The site on the target, a MIP18 family-like domain-containing protein from Lactobacillales, posed a problem of mixed chemistry. Its loops and helices placed hydrophobic side chains among both acidic and basic ones, so an antibody Fv had to cover nonpolar surface while accommodating charges of either sign.

Target sequence: MRDDIKLNVRAKAISDQLVDQLETVYDTEIGLDIYNLGLIYEINLDADGHCKIITTFTEIACGCMDTVPNDIINALTQIDGINKVSVEVVWTPKWEVTRISRIGRAELGIAVR

Starting Fv: VH: QITLKESGPTLVKPTQTLTLTCTFSGFSLTTSVLGISWIRQPPGKALEWLASILGDDKKHYNPSLKSRLTVTKDTSKNQVVLTMTNMDPVDTATYYCARRHKTYFDYWGQGTLVTVSS VL: DIQMTQSPSSLSTSVGDRVTITCRASQDLDNSLAWYQQKPGKAPKLLIYDASTLQSGVASRFSGSGSGTDFTFTISSLQPEDVATYFCQQLYVVGVTFGQGTKLEIK

A model of the two together, with the target as the first chain:
Amino acid sequence: MRDDIKLNVRAKAISDQLVDQLETVYDTEIGLDIYNLGLIYEINLDADGHCKIITTFTEIACGCMDTVPNDIINALTQIDGINKVSVEVVWTPKWEVTRISRIGRAELGIAVR
Amino acid sequence: QITLKESGPTLVKPTQTLTLTCTFSGFSLTTSVLGISWIRQPPGKALEWLASILGDDKKHYNPSLKSRLTVTKDTSKNQVVLTMTNMDPVDTATYYCARRHKTYFDYWGQGTLVTVSS
Amino acid sequence: DIQMTQSPSSLSTSVGDRVTITCRASQDLDNSLAWYQQKPGKAPKLLIYDASTLQSGVASRFSGSGSGTDFTFTISSLQPEDVATYFCQQLYVVGVTFGQGTKLEIK
């Protein structure tokens, strides 16, 4: 799990599964998954299996805002132990290009792997 | 040696579709590190990016023009093709294809002036 | 969208003088900024990439600096062949923006 994502203890325990599922969710305008794009700020999993995701977007008028929250919900509910997913979109702190992972920068052709 | 050259019509009537071909040599479009971008410059004005296509076929478009633009490639012919629909006199510009390497454009074609007029 | 503010829009100075051109971005670019020279009727020529790295075959009097939002392009000693328009360029995520240009002339 990236060190710039805030996790509680329960979310940390299933980090590999969270990453695998989040890497299937794409910003279709950019063509990169939201995990490597750095859109996820926080993941909190409670004892009842409710997973709360704090996410952002690269700009306020992104057309992906209509689809990405539902795609997150659909992906994460496939994980055993997650019964409900809620997604909160925030604009503070503002997303910065430095949040794109090294793998993500290579996939977008803006760096060498 | 790396070269790029634009080809296509120099005069287009309003509402018509423009098709431009970039023919390149000296490199291959096989990975996301390299791409071809289309960039235009109206006379006396700033450069405006239109579209990019990467070696792995990822495509990106200027959002203000996305509905009018299509970019494709034919790697067997070393060609990239731009299609721009519904041309208007304000689209009169020199159109360049350029090689994108990472975040910058290291090789450019000479450009082709496209005039949109009745 | 990223906005690029390039200044000055034009500059007239003497051979041998130091020239400084600036670009300011509305977003943190890290070091993803390039500088180009364009002579009349010609395509742009890449001079500097990654904010400060000189392109192969480019004269050492050209340099660049900065990171984040503020970037500077310098010609240490202006030569007659440097009369041109200079542009900065960024790539932010996948989108590309060019500065409006600085026209450089000799007095």
């Amino acid at each position: 799990m990236r060190d710039d994502i805030k996790l509680n203890v329960r979310a940390k325990a299933i980090s590999d599964q969270l990453v695998d599922q989040l890497e299937t969710v794409y910003d279709t305008e950019i063509g990169l998954d939201i995990y490597n794009l750095g859109l996820i700020y926080e993941i909190n999993l409670d004892a009842d299996g409710h997973c709360k995701i704090i996410t952002t977007f690269t700009e306020i008028a992104c057309g992906c805002m209509d689809t990405v929250p539902n795609d997150i919900i659909n992906a994460l509910t496939q994980i055993d132990g997650i019964n409900k997913v809620s997604v909160e979109v925030v604009w503070t702190p503002k997303w910065e290009v430095t949040r794109i992972s090294r793998i993500g920068r290579a996939e977008l052709g803006i760096a060498v792997r | 040696q790396i070269t790029l050259k634009e080809s296509g019509p120099t005069l287009v009537k309003p509402t018509q579709t423009l098709t431009l071909t970039c023919t390149f040599s000296g490199f291959s479009l096989t990975t996301s590190v390299l791409g071809i971008s289309w960039i235009r410059q109206p006379p006396g004005k700033a450069l405006e990016w239109l579209a990019s296509i990467l070696g792995d076929d990822k495509k990106h478009y200027n959002p203000s023009l996305k509905s009018r633009l299509t970019v494709t490639k034919d790697t067997s012919k070393n060609q990239v093709v731009l299609t721009m629909t519904n041309m208007d006199p304000v689209d009169t510009a020199t159109y360049y294809c350029a090689r994108r390497h990472k975040t910058y454009f290291d090789y450019w074609g000479q450009g082709t002036l496209v005039t949109v007029s009745s | 969208d990223i906005q690029m503010t390039q200044s000055p829009s034009s500059l007239s100075t003497s051979v041998g003088d130091r020239v400084t051109i600036t670009c300011r971005a509305s977003q943190d670019l890290d070091n993803s900024l390039a500088w180009y020279q364009q002579k009349p009727g010609k395509a742009p020529k890449l001079l500097i990439y990654d904010a400060s790295t000189l392109q192969s075959g480019v004269a050492s009097r050209f340099s660049g600096s900065g990171s984040g939002t503020d970037f500077t392009f310098t010609i240490s000693s202006l030569q007659p062949e440097d009369v041109a328009t200079y542009f900065c360029q960024q790539l932010y995520v996948v989108g590309v923006t060019f500065g409006q240009g600085t026209k450089l002339e000799i007095k």

All structures and binding effects were computed, by predicting each complex and assessing its interface, and none was measured. Residues were numbered sequentially along each chain rather than by an antibody scheme. Each variant was made from and compared with the template, the best design up to that point, which at first was the starting Fv.

Heavy-chain R100Y, in CDR-H3, lowered predicted affinity. The substitution exchanged a flexible, positively charged side chain for a neutral aromatic one. Neither the starting Fv nor the variant could be placed reliably on the target, so no particular contact could be tied to the loss.

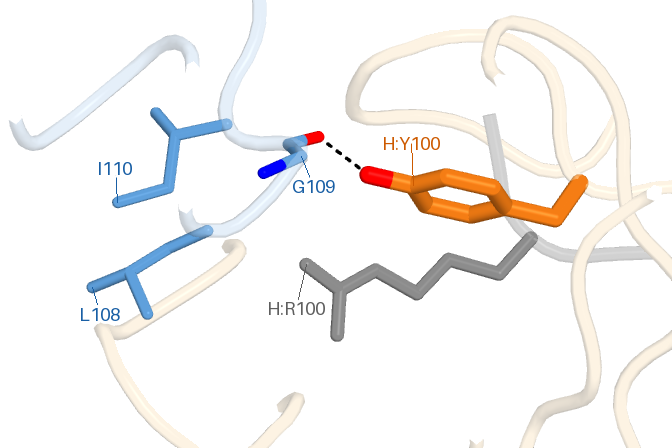
Heavy-chain R100Y is shown with target L108, G109 and I110, with the old side chain in gray, the new one in orange and target residues in blue. These views use one predicted model apiece and draw its polar contacts as dashes; the text follows the consensus of the predictions, so the two can differ.

Heavy-chain H60L, in CDR-H2, was disfavored by the calculation. Leucine offered hydrocarbon surface in place of an imidazole ring able to donate and accept hydrogen bonds. The binding geometry was uncertain with either residue, and the template kept its histidine.

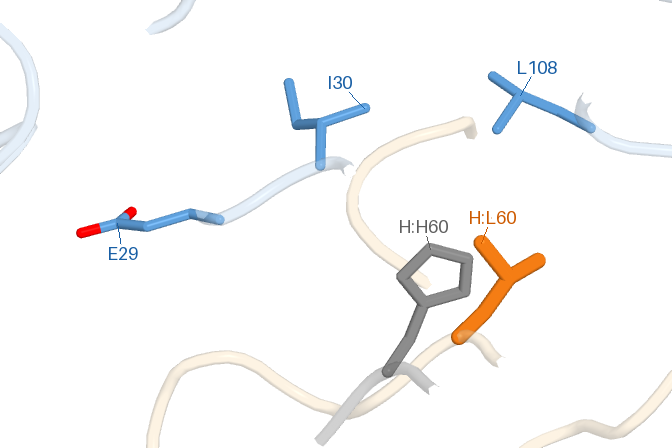
Heavy-chain H60L is shown with target E29, I30 and L108.

With light-chain Y92S, in CDR-L3, computed binding went down. Serine retained a hydroxyl group but lacked the reach and broad ring face of tyrosine. Lost packing surface was a possible cause, although neither complex was defined well enough to show it.

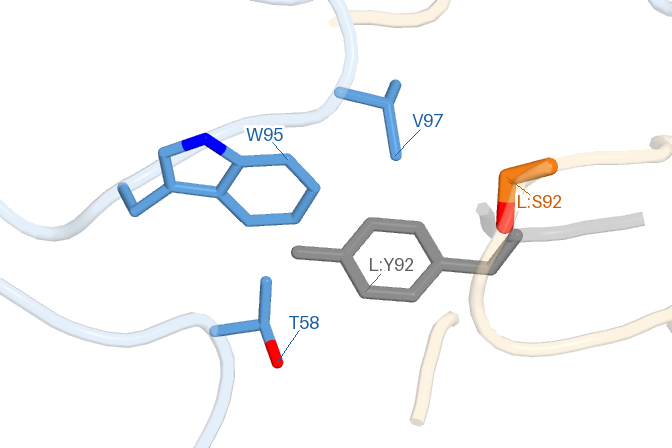
Light-chain Y92S is shown with target T58, W95 and V97.

Light-chain L91G, at the neighboring CDR-L3 position, was predicted to weaken binding. It removed a branched hydrophobic side chain and gave the backbone more freedom. With the orientation of the Fv unresolved, an effect on packing could not be separated from one on loop shape, and leucine was retained.

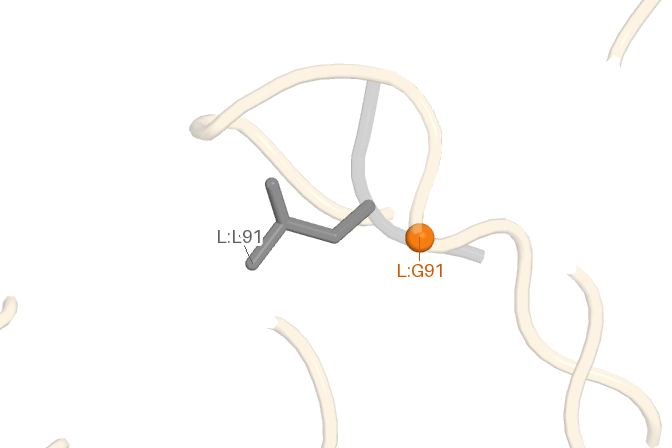
Light-chain L91G is shown with the old binder laid onto the new pose and no target residue near enough to be drawn.

Heavy-chain H60M gave lower predicted affinity than the template. Methionine, though more flexible than leucine, likewise made this CDR-H2 position largely nonpolar. Together the two results suggested that the polarity or ring shape of histidine mattered, but there were no dependable contacts against which to check that inference.

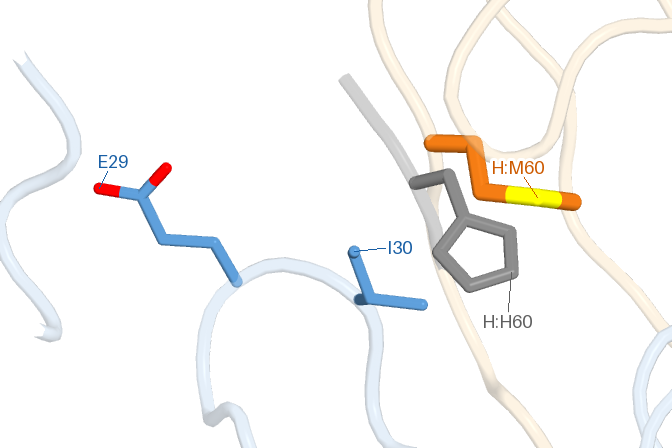
Heavy-chain H60M is shown with target E29 and I30.

Light-chain Q27A, in CDR-L1, reduced computed binding. Shortening glutamine to a methyl group removed both its length and its hydrogen-bonding amide. The modelled arrangement remained too uncertain to show whether either had served the interface.

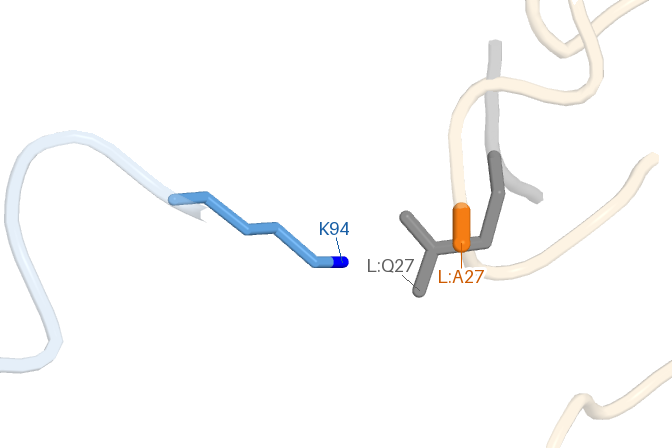
Light-chain Q27A is shown with target K94.

Light-chain V93N was disfavored by the calculation. It put a polar amide, generally costly to bury without a hydrogen-bond partner, in place of a compact hydrophobic group in CDR-L3. A preference for nonpolar character was plausible, but the predictions did not establish what either residue touched. Valine stayed in the template.

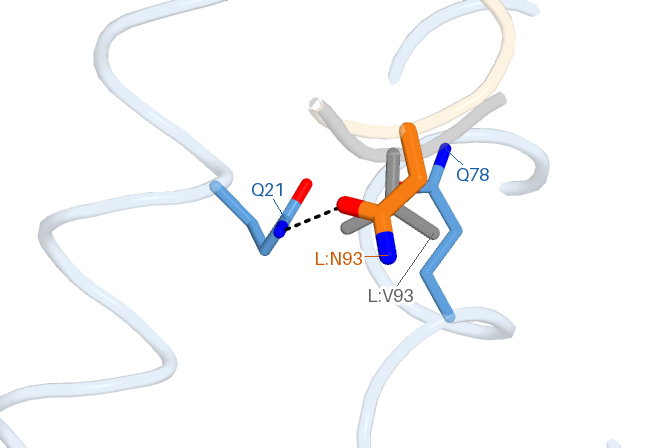
Light-chain V93N is shown with target Q21 and Q78, with the old binder laid onto the new pose.

For heavy-chain R100H, predicted affinity was lower. Like tyrosine, histidine replaced the CDR-H3 arginine with a ring carrying little or no charge. The charge or flexible reach of arginine may therefore have been useful, although this variant also lacked a trustworthy placement on the target.

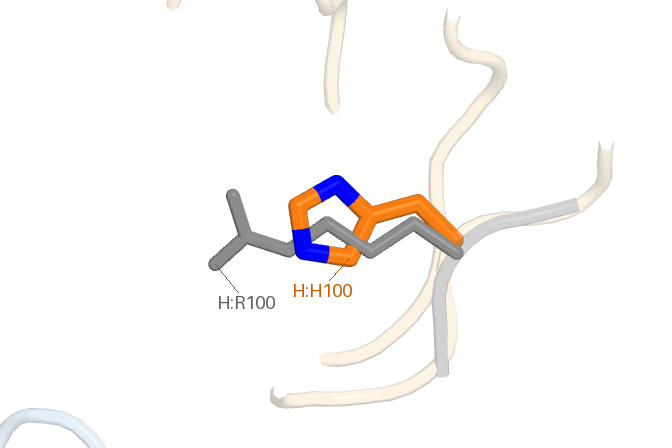
Heavy-chain R100H is shown with the old binder superimposed on the new pose and no target residue within drawing range.

Light-chain Q27E was predicted to weaken binding. Glutamate nearly preserved the shape of this CDR-L1 side chain while adding a negative charge and removing its hydrogen-bond donor. Length alone thus appeared insufficient, but the poorly determined complexes offered no structural explanation.

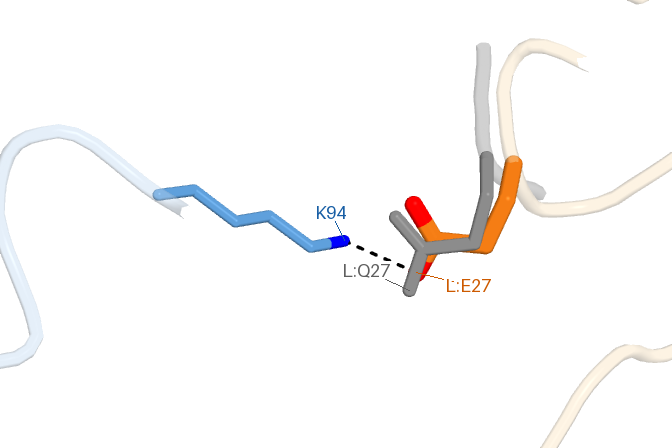
Light-chain Q27E is shown with target K94.

With light-chain Q27Y, computed binding also went down. Small, acidic and aromatic replacements had now all ranked below glutamine, which suggested a preference for its neutral amide. The docking was again ambiguous, and the starting Fv remained the template.

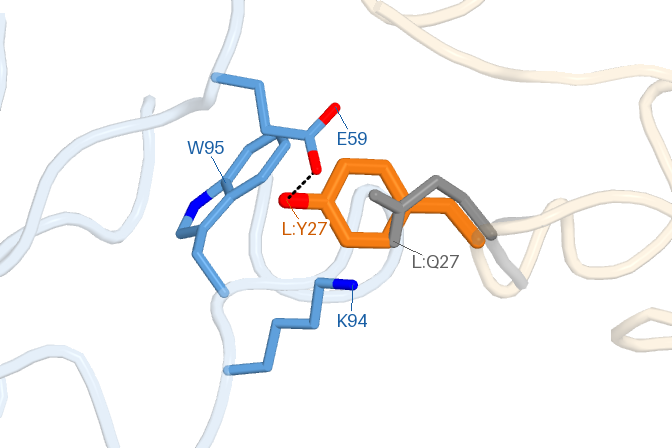
Light-chain Q27Y is shown with target E59, K94 and W95.

Light-chain L29G, in CDR-L1, gave much higher predicted affinity. Whereas the leucine-containing Fv had no well-defined position on the target, the variant adopted a definite one. The glycine itself only grazed target V97, so direct contact did not explain the size of the gain. Removing the leucine may have relieved crowding, or glycine may have allowed a loop conformation that let neighboring residues settle against the target. This variant became the template.

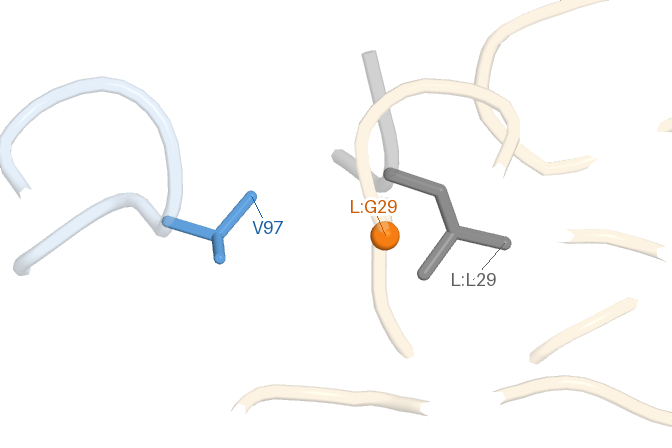
Light-chain L29G is shown with target V97.

Heavy-chain K102D, in CDR-H3, was predicted to strengthen binding. The lysine had made only glancing contact with target G109, I110 and A111. Aspartate rested against target A111, hydrogen-bonded to its backbone and formed a salt bridge with target R113. Light-chain D50, in CDR-L2, also gained a salt bridge to that arginine. A short carboxylate probably suited this stretch because it could accept a backbone hydrogen bond and pair with a charge that lysine would repel. The substitution was carried forward.

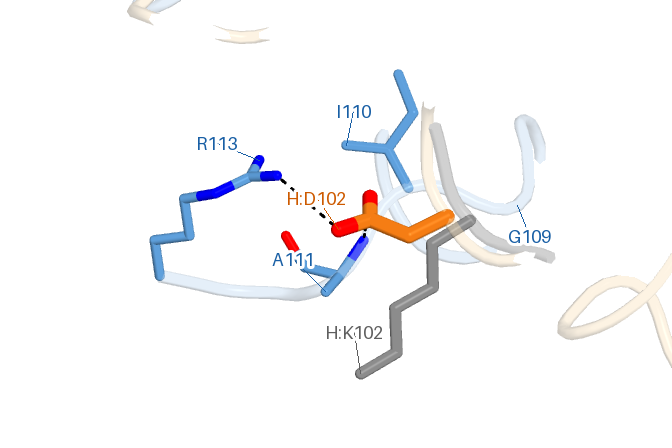
Heavy-chain K102D is shown with target G109, I110, A111 and R113.

With light-chain G95V, in CDR-L3, computed binding went up. Glycine had made no consistent contact with the target, whereas valine packed against target I60. Further packing appeared between light-chain I2 and target I60, light-chain Q27 and target E59, and light-chain L91 and target I110. Valine supplied a nonpolar partner for an isoleucine, and its branched side chain may also have steadied the loop and improved the surrounding fit. It was added to the template.

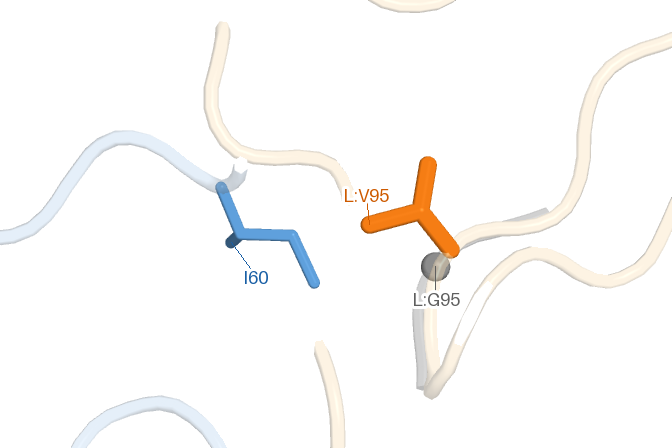
Light-chain G95V is shown with target I60.

Light-chain Y92E was strongly disfavored by the calculation. The CDR-L3 tyrosine had lain against target E59, I60 and V97, but glutamate held no persistent contact. Light-chain I2 also lost its packing against target I60, and light-chain Q27 its hydrogen bond to target K94. New hydrogen bonds from heavy-chain K58 to the backbone of target E107 and from heavy-chain T103 to target R113 did not compensate. Taken with the earlier serine variant, the result pointed to a need for the ring's packing surface, and repulsion from target E59 may have further penalized glutamate. Tyrosine was retained.

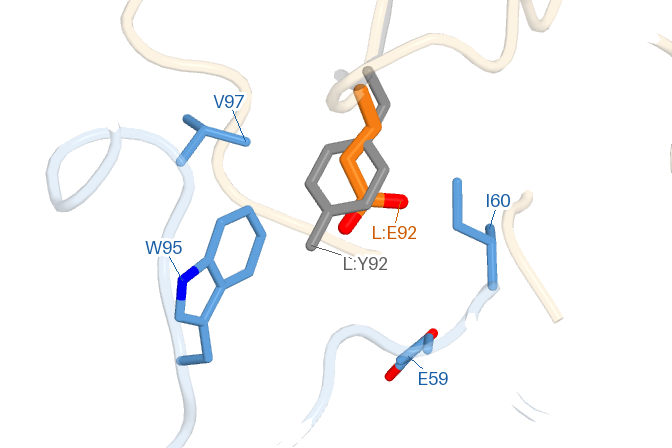
Light-chain Y92E is shown with target E59, I60, W95 and V97.

Light-chain V93I left predicted affinity essentially unchanged. Valine at this CDR-L3 position already sat against target I30, I60 and W95. Isoleucine kept those hydrophobic partners and also reached target T58, while light-chain Y92 lost its packing against target I60. The extra carbon appeared to redistribute contact without improving the overall fit, and the substitution was not adopted.

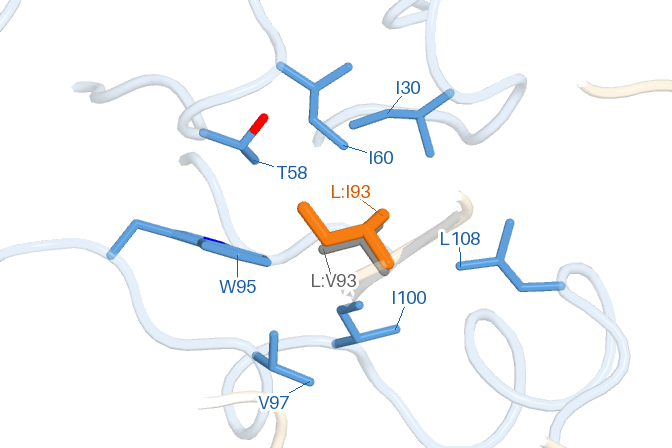
Light-chain V93I is shown with target I30, T58, I60, W95, V97, I100 and L108.

Light-chain D28Y, in CDR-L1, was neither favored nor disfavored by the calculation. Aspartate had only brushed target V97, and the larger tyrosine packed against it, but light-chain I2 lost contact with target I60. The local gain in nonpolar contact may have been offset by that loss. The template kept aspartate.

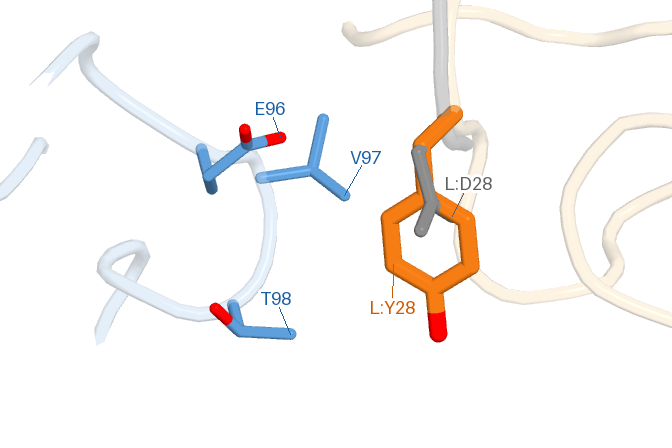
Light-chain D28Y is shown with target E96, V97 and T98.

With heavy-chain T103D, in CDR-H3, computed binding stayed about the same. Threonine had packed against target I110, whereas aspartate hydrogen-bonded to the backbone of target A111 and formed a salt bridge with target R113. The adjacent heavy-chain D102 lost those same interactions. Hydrogen bonds also appeared between heavy-chain R100 and the backbone of target G109, and between the backbone of light-chain D30 and target R113. The new carboxylate seemed mainly to take over its neighbor's role, and it was not carried forward.

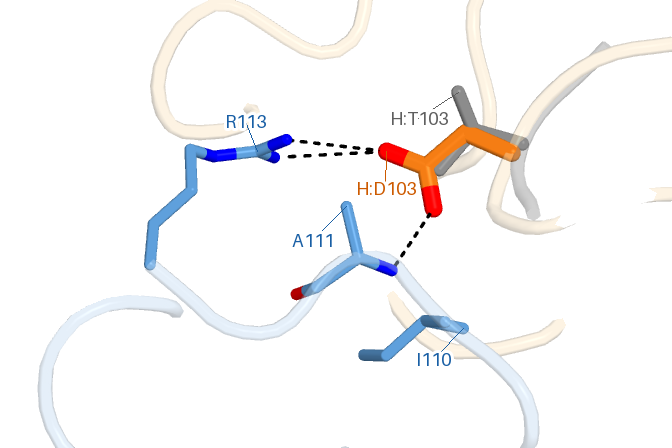
Heavy-chain T103D is shown with target I110, A111 and R113.

The best design overall was light-chain L29G + heavy-chain K102D + light-chain G95V. Its predicted affinity was far higher than that of the starting Fv, and its interface was modelled with confidence.

Final Fv: VH: QITLKESGPTLVKPTQTLTLTCTFSGFSLTTSVLGISWIRQPPGKALEWLASILGDDKKHYNPSLKSRLTVTKDTSKNQVVLTMTNMDPVDTATYYCARRHDTYFDYWGQGTLVTVSS VL: DIQMTQSPSSLSTSVGDRVTITCRASQDGDNSLAWYQQKPGKAPKLLIYDASTLQSGVASRFSGSGSGTDFTFTISSLQPEDVATYFCQQLYVVVVTFGQGTKLEIK

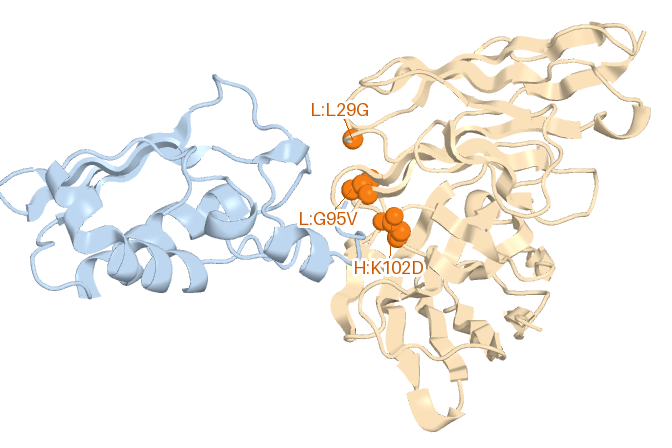
The whole final complex is shown with the target in pale blue, the Fv in pale orange and the side chains that differ from the start as orange spheres.

Taken together, the predictions favored a binder that met the target's hydrophobic residues with a largely nonpolar CDR-L3. Light-chain Y92, V93 and V95 gathered around target I60, supported by light-chain I2 from the framework, while light-chain L91 and V94 covered target I110 and L108, respectively. Among the residues compared, the light chain did best with an aromatic ring at position 92, leucine at 91, valine or isoleucine at 93, and valine at 95. In CDR-L1, glycine was strongly preferred to leucine at light-chain position 29, probably for reasons of space or loop shape. Glutamine was preferred at light-chain position 27, where it lay against target E59 and hydrogen-bonded to target K94.

Around this hydrophobic center, the predictions favored complementary charges and hydrogen bonds to the target's backbone. Heavy-chain D102 and light-chain D50 paired with target R113. Heavy-chain R100 and H60 bonded to the backbone of target L108 and I30, respectively, which may explain why their replacements were disfavored, although those were tested only in the poorly defined starting complex. Salt bridges also joined light-chain D30 to target R105, heavy-chain K58 to target E107 and heavy-chain K66 to target E29, but no variant tested their contribution.

The calculations argued against trading the larger CDR-L3 side chains for small or polar ones, above all against glutamate at light-chain position 92, and against lysine at heavy-chain position 102 near target R113. Extra bulk at light-chain positions 28 and 93, or another acid at heavy-chain position 103, brought no predicted benefit, apparently because the new contacts came at the expense of existing ones.